Engineer: The target is a bacterial phosphoglycolate phosphatase, or possibly one domain of it: MRVVIFDMDGTLINSAKAIEITINTTRKKLGLTPDLSSEFIVKTINDPSKNYAVEFYGLTNVAPELKMEFEKEFIKNYALYARLYDGVKELLEKLHQNGYFIALASNAPTVSLKAILEKNKVLELFDSVVGADKNTPQKPDPTMLFNVLKEASKIRPVKYACFVGDSIKDEKAATNANIPYLQVTWGFAEASTSFLSASSTKEAYELITNLFYDN

The starting design is a 73-residue minibinder: MLEILKRAKEVFLSLNGEDDDEVEDFDAFIEAYESDDDDDFSDAYDYAKNKDVADDFLEIVKFLFFLDDLFDN

Backbone model:
């Protein structure tokens, strides 16, 4: 059996526009102008040395009321703007047609993940959906990936597996599970200096299938 | 996870107003999550799902996890 495991947000789901609009809407409420560019926001989010409250709002402490307002605004903008990245549904369909065991591993609760996949009309393409819960710690802990591999192995022996993600937590989870990792850059992430990167869903398909070819 | 569930309750009630029955449903769900027994969690989830609030609450939970993951240093 060939297994491919995906992260959700930033990998399958385009959340970037919702984040950008929410940041700039919140800045405007604080009297901050002009709007920050998409390029500045993405670069800042990808820099772990940055304090996001300082960079976006000039604040060293975020009042609970401001955090609540941001969260409420984000919920609205996610509903309006978050969709699958272009080519993601085709990628999943091609992997399904080629007999891949397709899984999701995300730090959100499992039941929440299924609802989002169903809304995007791709839930039926997934053989396994694993989230965080009391007994399944968040990434970078490898337990989610082991749970997927255990589920897959009950059907047929797992010959190959890889994890496809966009964050350092994803990279570390795959390393801790001792499986290949592919970083995608069509969302928030930049190319990895340590692992293979794909800039399109077509390139991702080719790299995923090549990783399994050598075995 | 527990802190995010409590936070999702706060966000939901801020958006929709307080309702004593909904508060009890959220508290039951959160208590079931804290249980070591998977049957308790499944039962609490099925109970919450049969209430109109369950889908909206679960969406808020997902969004807070995404924000926490994105902005966590």
């Amino acid at each position: 059996m060939r297994v491919v495991i995906f992260d959700m947000d930033g990998t399958l789901i385009n959340s970037a526009k919702a984040i950008e609009i929410t940041i700039n809407t919140t800045r405007k409420k604080l009297g901050l102008t002009p709007d920050l560019s998409s390029e500045f926001i993405v670069k800042t989010i990808n820099d772990p040395s940055k304090n996001y409250a300082v960079e976006f709002y000039g604040l060293t402490n975020v009042a609970p009321e401001l955090k609540m307002e941001f969260e409420k605004e984000f919920i609205k903008n996610y509903a309006l703007y978050a969709r699958l990245y272009d080519g993601v549904k085709e990628l999943l369909e091609k992997l399904h047609q080629n007999g891949y065991f397709i899984a999701l591993a995300s730090n959100a609760p499992t039941v929440s993940l299924k609802a989002i996949l169903e809304k995007n009309k791709v839930l039926e393409l997934f053989d396994s959906v694993v989230g965080a819960d009391k007994n399944t710690p968040q990434k970078p802990d490898p337990t989610m990936l082991f749970n997927v591999l255990k589920e897959a192995s009950k059907i047929r022996p797992v010959k190959y597996a890889c994890f496809v993600g966009d964050s350092i937590k994803d990279e570390k989870a795959a390393t801790n599970a001792n499986i290949p990792y592919l970083q995608v850059t069509w969302g928030f992430a930049e190319a990895s200096t340590s692992f293979l990167s794909a800039s399109s869903t077509k390139e991702a398909y080719e790299l995923i299938t090549n990783l399994f070819y050598d075995n | 996870m527990l802190e995010i569930l409590k936070r999702a309750k706060e966000v939901f009630l801020s958006l929709n107003g307080e309702d004593d029955d909904e508060v009890e449903d959220f508290d039951a769900f959160i208590e079931a999550y804290e249980s070591d027994d998977d049957d308790d969690f499944s039962d609490a989830y099925d109970y919450a799902k049969n209430k109109d609030v369950a889908d909206d609450f679960l969406e808020i939970v997902k969004f807070l996890f995404f924000l926490d993951d994105l902005f966590d240093n």

How does it sit?

Analyst: All structures and outcomes here are computed rather than measured. The binder's helix 4 runs along the target, setting F63, F66, L67, L70 and F71 against a largely hydrophobic surface that includes target I19, I45, F70, F74 and I75. Binder K62 pairs with target D9, and binder D69 with target K169. Helix 1 lies along target M68 to I75, while the end of helix 2 and the following loop reach target K134.

Engineer: That design is our reference. The first candidate is E10V+D36H+F66Q. E10 grazes target M68, D36 forms a salt bridge with target K134, and F66 nestles among target D9, S15, I19, F74 and F188. What happens?

Analyst: Predicted affinity decreases, and no reliable pose emerges. Trading a well-packed ring for a polar amide is a plausible cause, but the three mutations cannot be separated.

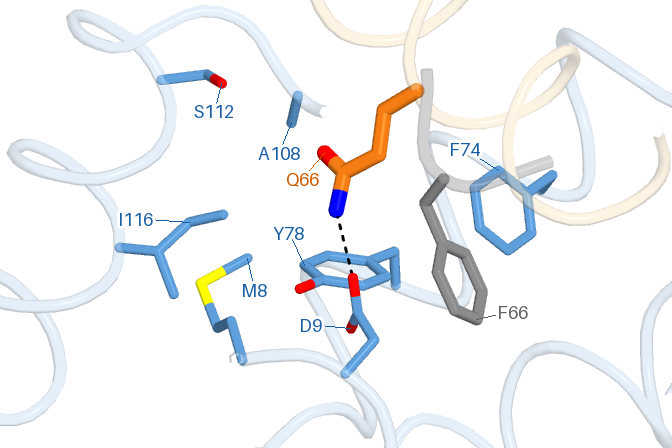
F66Q, with the old side chain in gray, the new one in orange, and target residues including D9, F74 and Y78 in blue. Throughout, dashed lines are the polar contacts of just the one model drawn; the description keeps to bonds found in a majority of the models.

Engineer: What about L64R? The leucine rests against target E71.

Analyst: Computed binding goes down. Arginine might seem a natural partner for glutamate, but the binder's placement becomes uncertain, so the contacts offer no explanation.

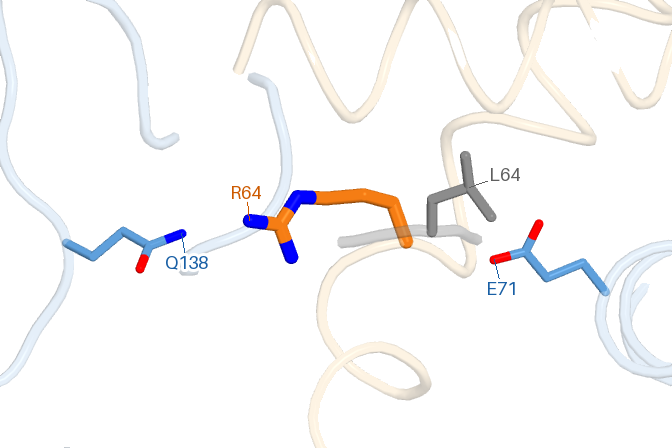
L64R with target E71 and Q138.

Engineer: S14 touches target M68 and hydrogen-bonds to target K72. How does S14Y fare?

Analyst: It is predicted to bind worse, with no dependable pose. Tyrosine may be too bulky to put its hydroxyl where serine's sits.

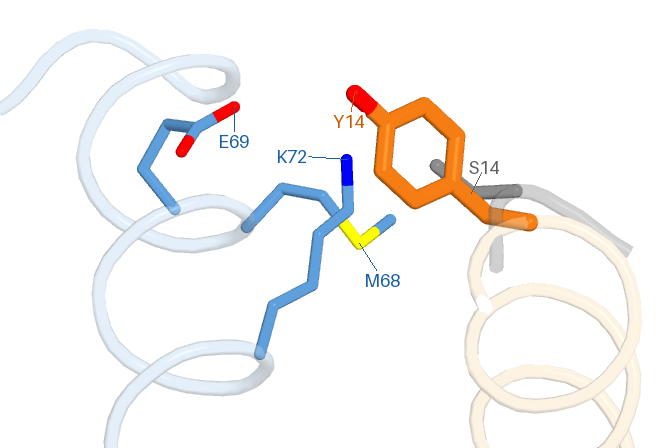
S14Y beside target M68, E69 and K72.

Engineer: And F65D, replacing a ring that lies on target N107, A108 and P109?

Analyst: Predicted affinity decreases, and the pose is unresolved. Alanine and proline offer a carboxylate little to compensate for shedding water, so this loop probably prefers a nonpolar partner.

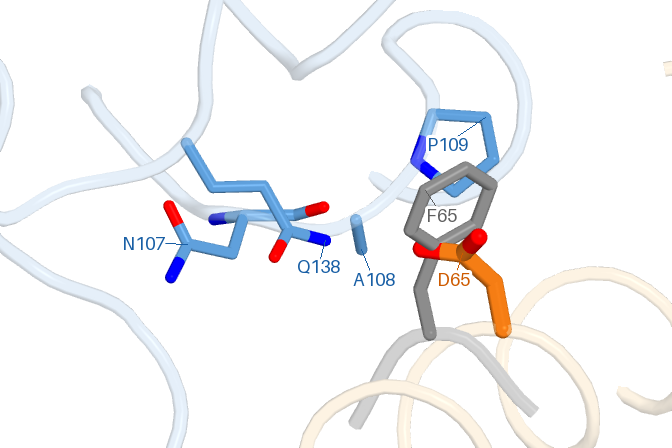
F65D with target N107, A108, P109 and Q138.

Engineer: Take F66S+L67V+D72E. F66 reaches target I19, F74 and F188, L67 meets target F70, E71 and F74, and D72 pairs with target K169.

Analyst: Computed binding goes down, without a trustworthy pose. Shrinking two neighboring hydrophobic residues likely matters more than lengthening an acid, though no mutation is isolated.

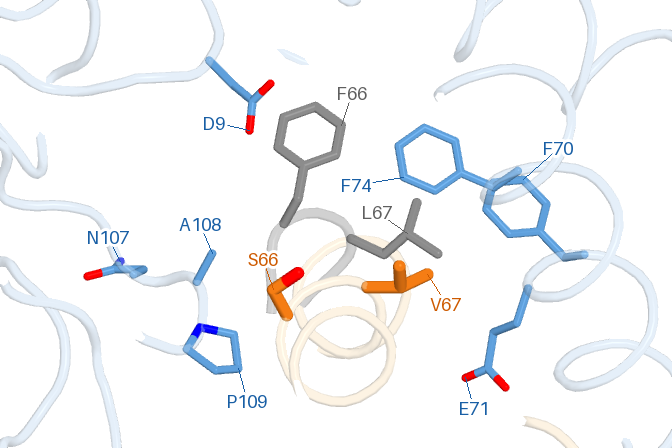
L67V and F66S among target residues including D9, F70, E71 and F74.

Engineer: L58 leans on target V111, and its backbone hydrogen-bonds to target S112. What does L58V do?

Analyst: That candidate is predicted to bind worse and cannot be placed reliably. Valine is shorter and less suited to helices, which could disturb either contact.

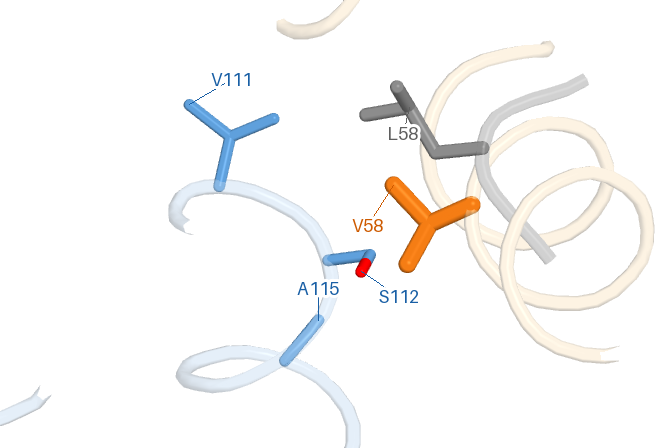
L58V near target V111, S112 and A115.

Engineer: S35D changes a loop residue with a backbone hydrogen bond to target K134. What follows?

Analyst: Predicted affinity is about unchanged, so the reference stays. D35 makes no lasting target contact despite the nearby lysine, suggesting that the original bond contributes little.

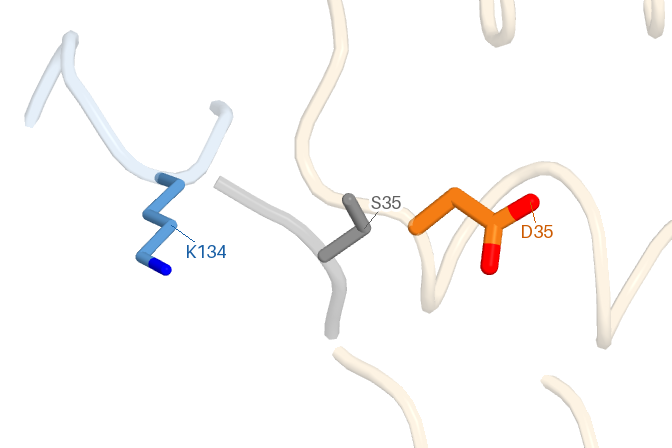
S35D with target K134.

Engineer: How about D36P+L64R+L67V? D36 pairs with target K134, both leucines touch target E71, and L67 also meets target F70 and F74.

Analyst: Computed binding goes down, and the arrangement is uncertain. L64R is already unfavorable alone, so this says little about the other two mutations.

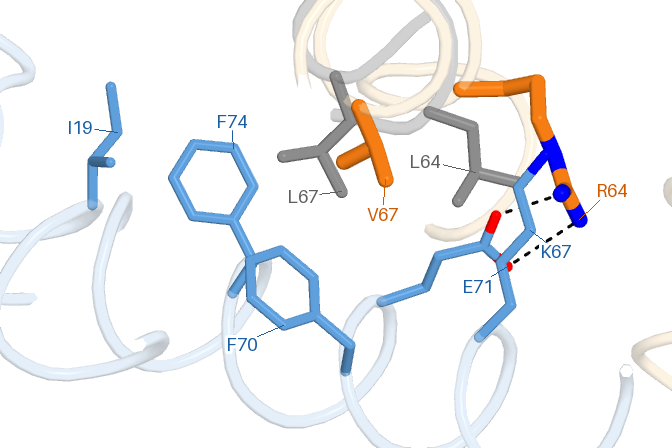
L67V and L64R with target residues including K67, F70, E71 and F74.

Engineer: D69 hydrogen-bonds to target N107 and forms a salt bridge with target K169. What of D69Y?

Analyst: Predicted affinity decreases. There is no reliable pose to inspect, but losing the charge pair and crowding a polar site are both plausible costs.

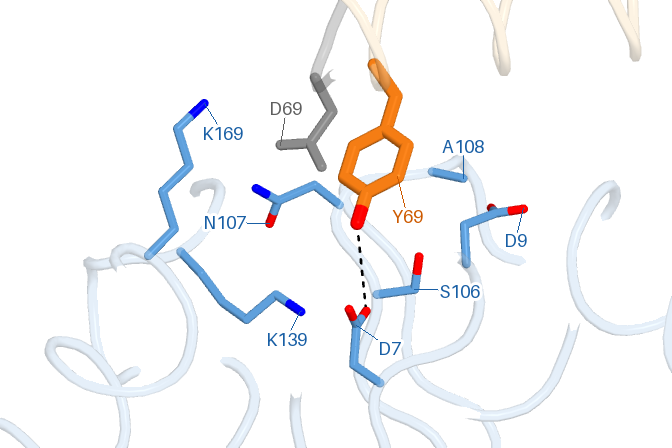
D69Y amid target residues including D9, N107, K139 and K169.

Engineer: And E10H, where the glutamate only brushes target M68?

Analyst: It is predicted to bind worse, with no settled placement. Such a faint contact does not explain the result.

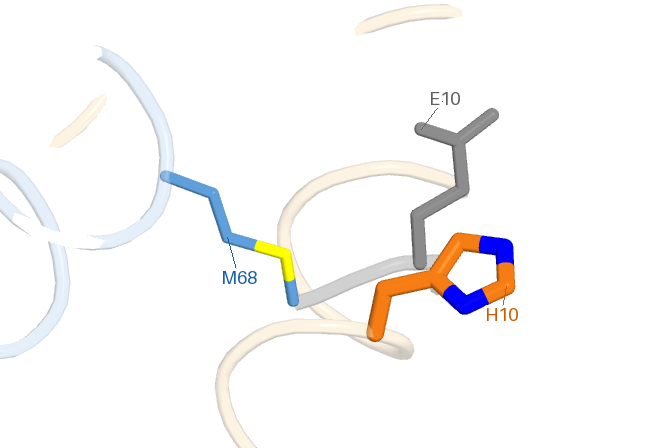
E10H beside target M68.

Engineer: R7 forms a salt bridge with target E71 and sits near the like charge of target K67. What happens with R7H?

Analyst: Predicted affinity increases, making this the new reference. H7 lies against target E71 and hydrogen-bonds to it, while binder D69 gains packing against target K169. Mostly neutral histidine probably keeps a useful partner while easing repulsion from the lysine.

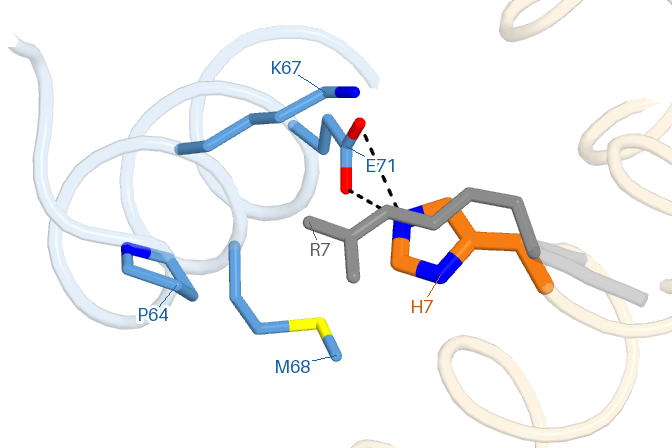
R7H with target P64, K67, M68 and E71.

Engineer: On that background, consider F66I. The ring touches target D9, S15, I19, F74 and F188.

Analyst: Computed binding goes down. I66 keeps target D9 and F74 and adds Y78, but no longer reaches S15, I19 or F188. Elsewhere, binder D38 gains a hydrogen bond to target N135, while binder L15 loses target I75 and binder E59 loses target I116 and K119. Hydrophobicity alone seems insufficient without the ring's reach.

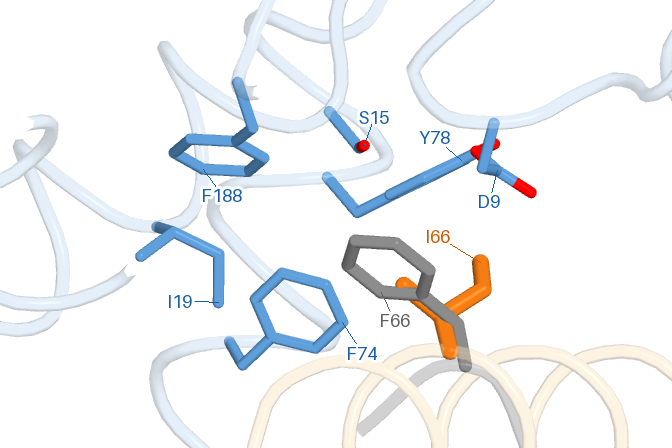
F66I among target D9, S15, I19, F74, Y78 and F188.

Engineer: F63 sits against target F74, I75 and Y78. How does F63M compare?

Analyst: It is predicted to bind better and joins R7H in the reference. Methionine touches the same residues, so the contacts alone give no reason. Its flexible chain may fit the patch more comfortably.

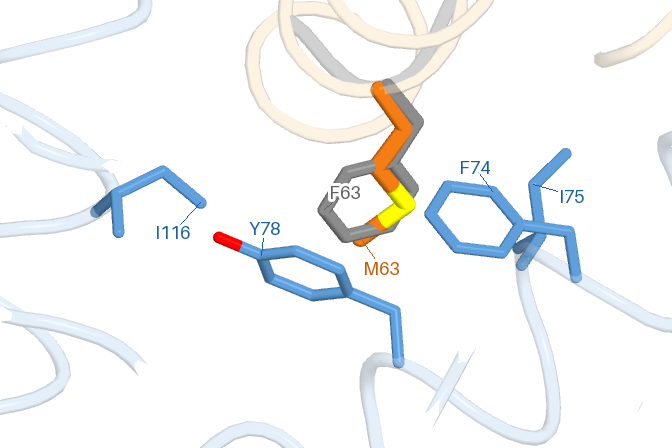
F63M with target F74, I75, Y78 and I116.

Engineer: Next is V11I+F66I+L70I. V11 touches target M68, F66 spans the pocket around target S15, I19 and F188, and L70 meets target I19 and I45.

Analyst: Predicted affinity decreases. I11 adds target E71, I70 keeps its partners, and I66 again loses target S15, I19 and F188. Binder F29, Y33 and E59 also lose contacts. F66I is the likeliest cause, given its effect alone.

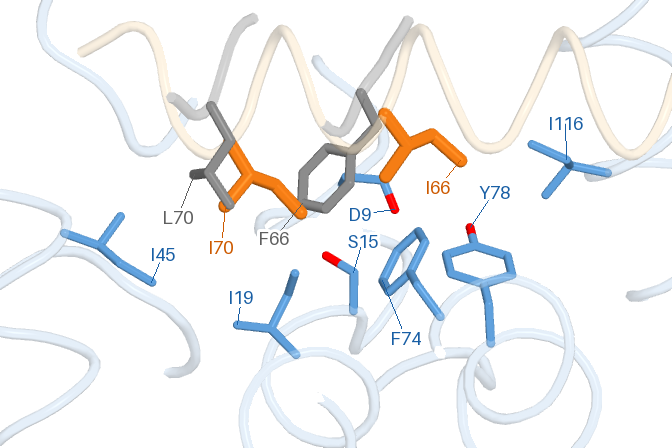
F66I and L70I with target residues including S15, I19, I45 and F74.

Engineer: What about V11I+D40S+F65M? V11 meets target M68, D40 has no persistent target contact, and F65 now rests on target A108 and P109.

Analyst: Computed binding goes up, and all three mutations enter the reference. I11 and M65 keep those partners and add target E71 and Q138, respectively. Binder L58 gains target P109, although binder M1 loses target A132 and D133, and binder L15 loses target I75. Better packing at 11 or 65 could be responsible, but neither is tested alone.

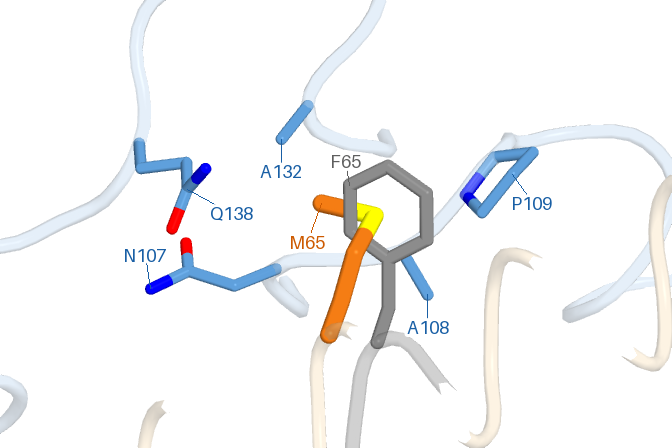
F65M with target N107, A108, P109, A132 and Q138.

Engineer: L15 now lies against just target K72. Does L15I change anything?

Analyst: It is predicted to bind worse. I15 still touches that lysine, leaving the result unexplained by contacts. Branching next to the backbone may suit helix 1 less well.

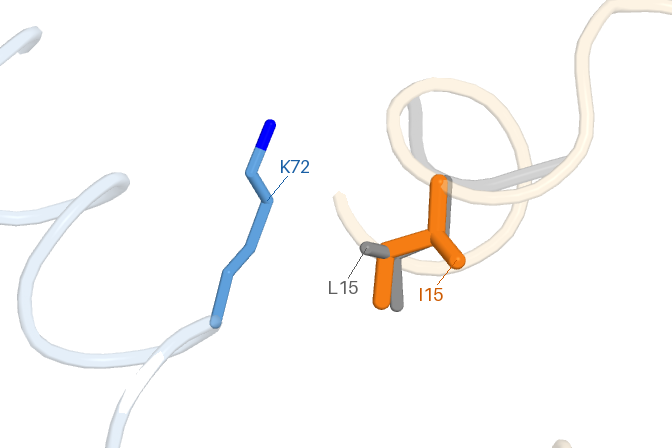
L15I beside target K72.

Engineer: Consider F12Y+S42D+K62M. F12 and S42 have no steady partners on the target. K62 forms a salt bridge with target D9, hydrogen-bonds to target Y78, and touches target A108, S112 and I116.

Analyst: Predicted affinity decreases sharply. Y12 and D42 still lack steady contacts. M62 lies among target M8, Y78, A108 and I116 but makes neither polar bond. Binder L15 regains target I75, and binder I11 loses target M68. Leaving target D9 without its countercharge is the likeliest cost, though the other mutations may contribute.

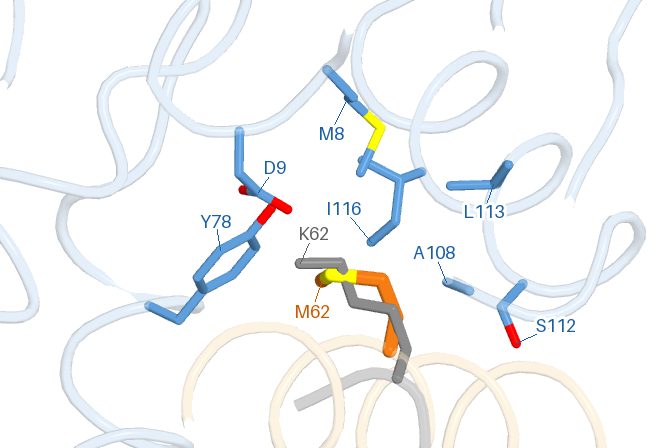
K62M among target residues including M8, D9, Y78, A108 and I116.

Engineer: And Y33D+F41M+S42Y? Y33 has a backbone hydrogen bond to target K134, F41 skims target P109 and D133, and S42 has no regular target contact.

Analyst: Computed binding goes down by a large margin. Y42 settles against target D133 and K134, but D33 and M41 hold no steady contacts. Binder S35, Y45 and L58 lose target K134, V111 and P109, respectively. Those scattered losses suggest that helices 2 and 3 shift, with no single mutation clearly responsible.

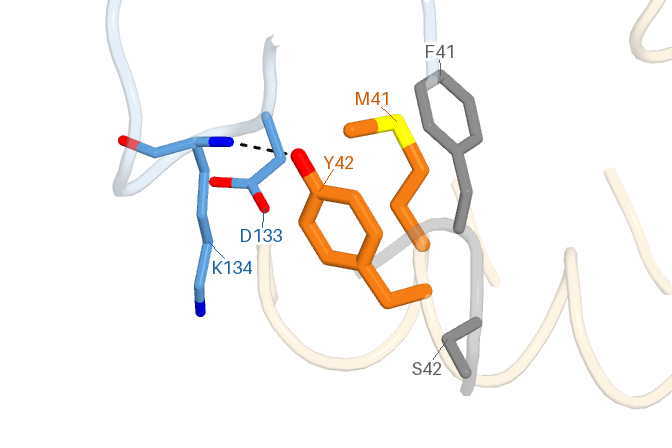
S42Y and F41M near target D133 and K134, with the old binder overlaid on the new pose.

Engineer: Which design is best overall?

Analyst: The one carrying R7H+V11I+D40S+F63M+F65M. It is predicted to bind far better than the start, with a confidently modelled interface: MLEILKHAKEIFLSLNGEDDDEVEDFDAFIEAYESDDDDSFSDAYDYAKNKDVADDFLEIVKMLMFLDDLFDN

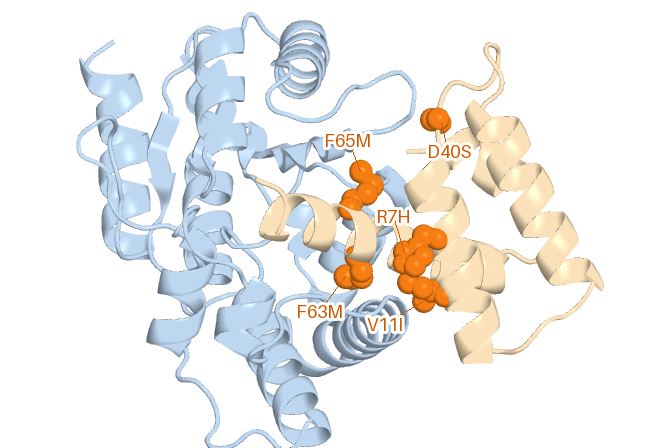
The whole final complex, with the target pale blue, the binder pale orange, and side chains that differ from the start as orange spheres.

Engineer: What does this target want from a binder?

Analyst: The predictions favor an interface carried by helix 4. They prefer phenylalanine at binder position 66, reaching target S15, I19 and F188, with hydrophobic L67, L70 and F71 alongside and leucines at 58 and 64. Methionine suits 63 and is at least compatible with 65. Binder K62 and D69 supply countercharges for target D9 and K169. On helix 1, the predictions favor histidine at 7 facing target E71, with E10, a small polar S14 and L15 retained.

They discourage shrinking F66, placing aspartate at 65 or arginine at 64, putting tyrosine at 14 or 69, and swapping L15 or L58 for beta-branched residues. Combined mutations also argue, less directly, against removing the charge at 62 or the aromatic rings at 33 and 41.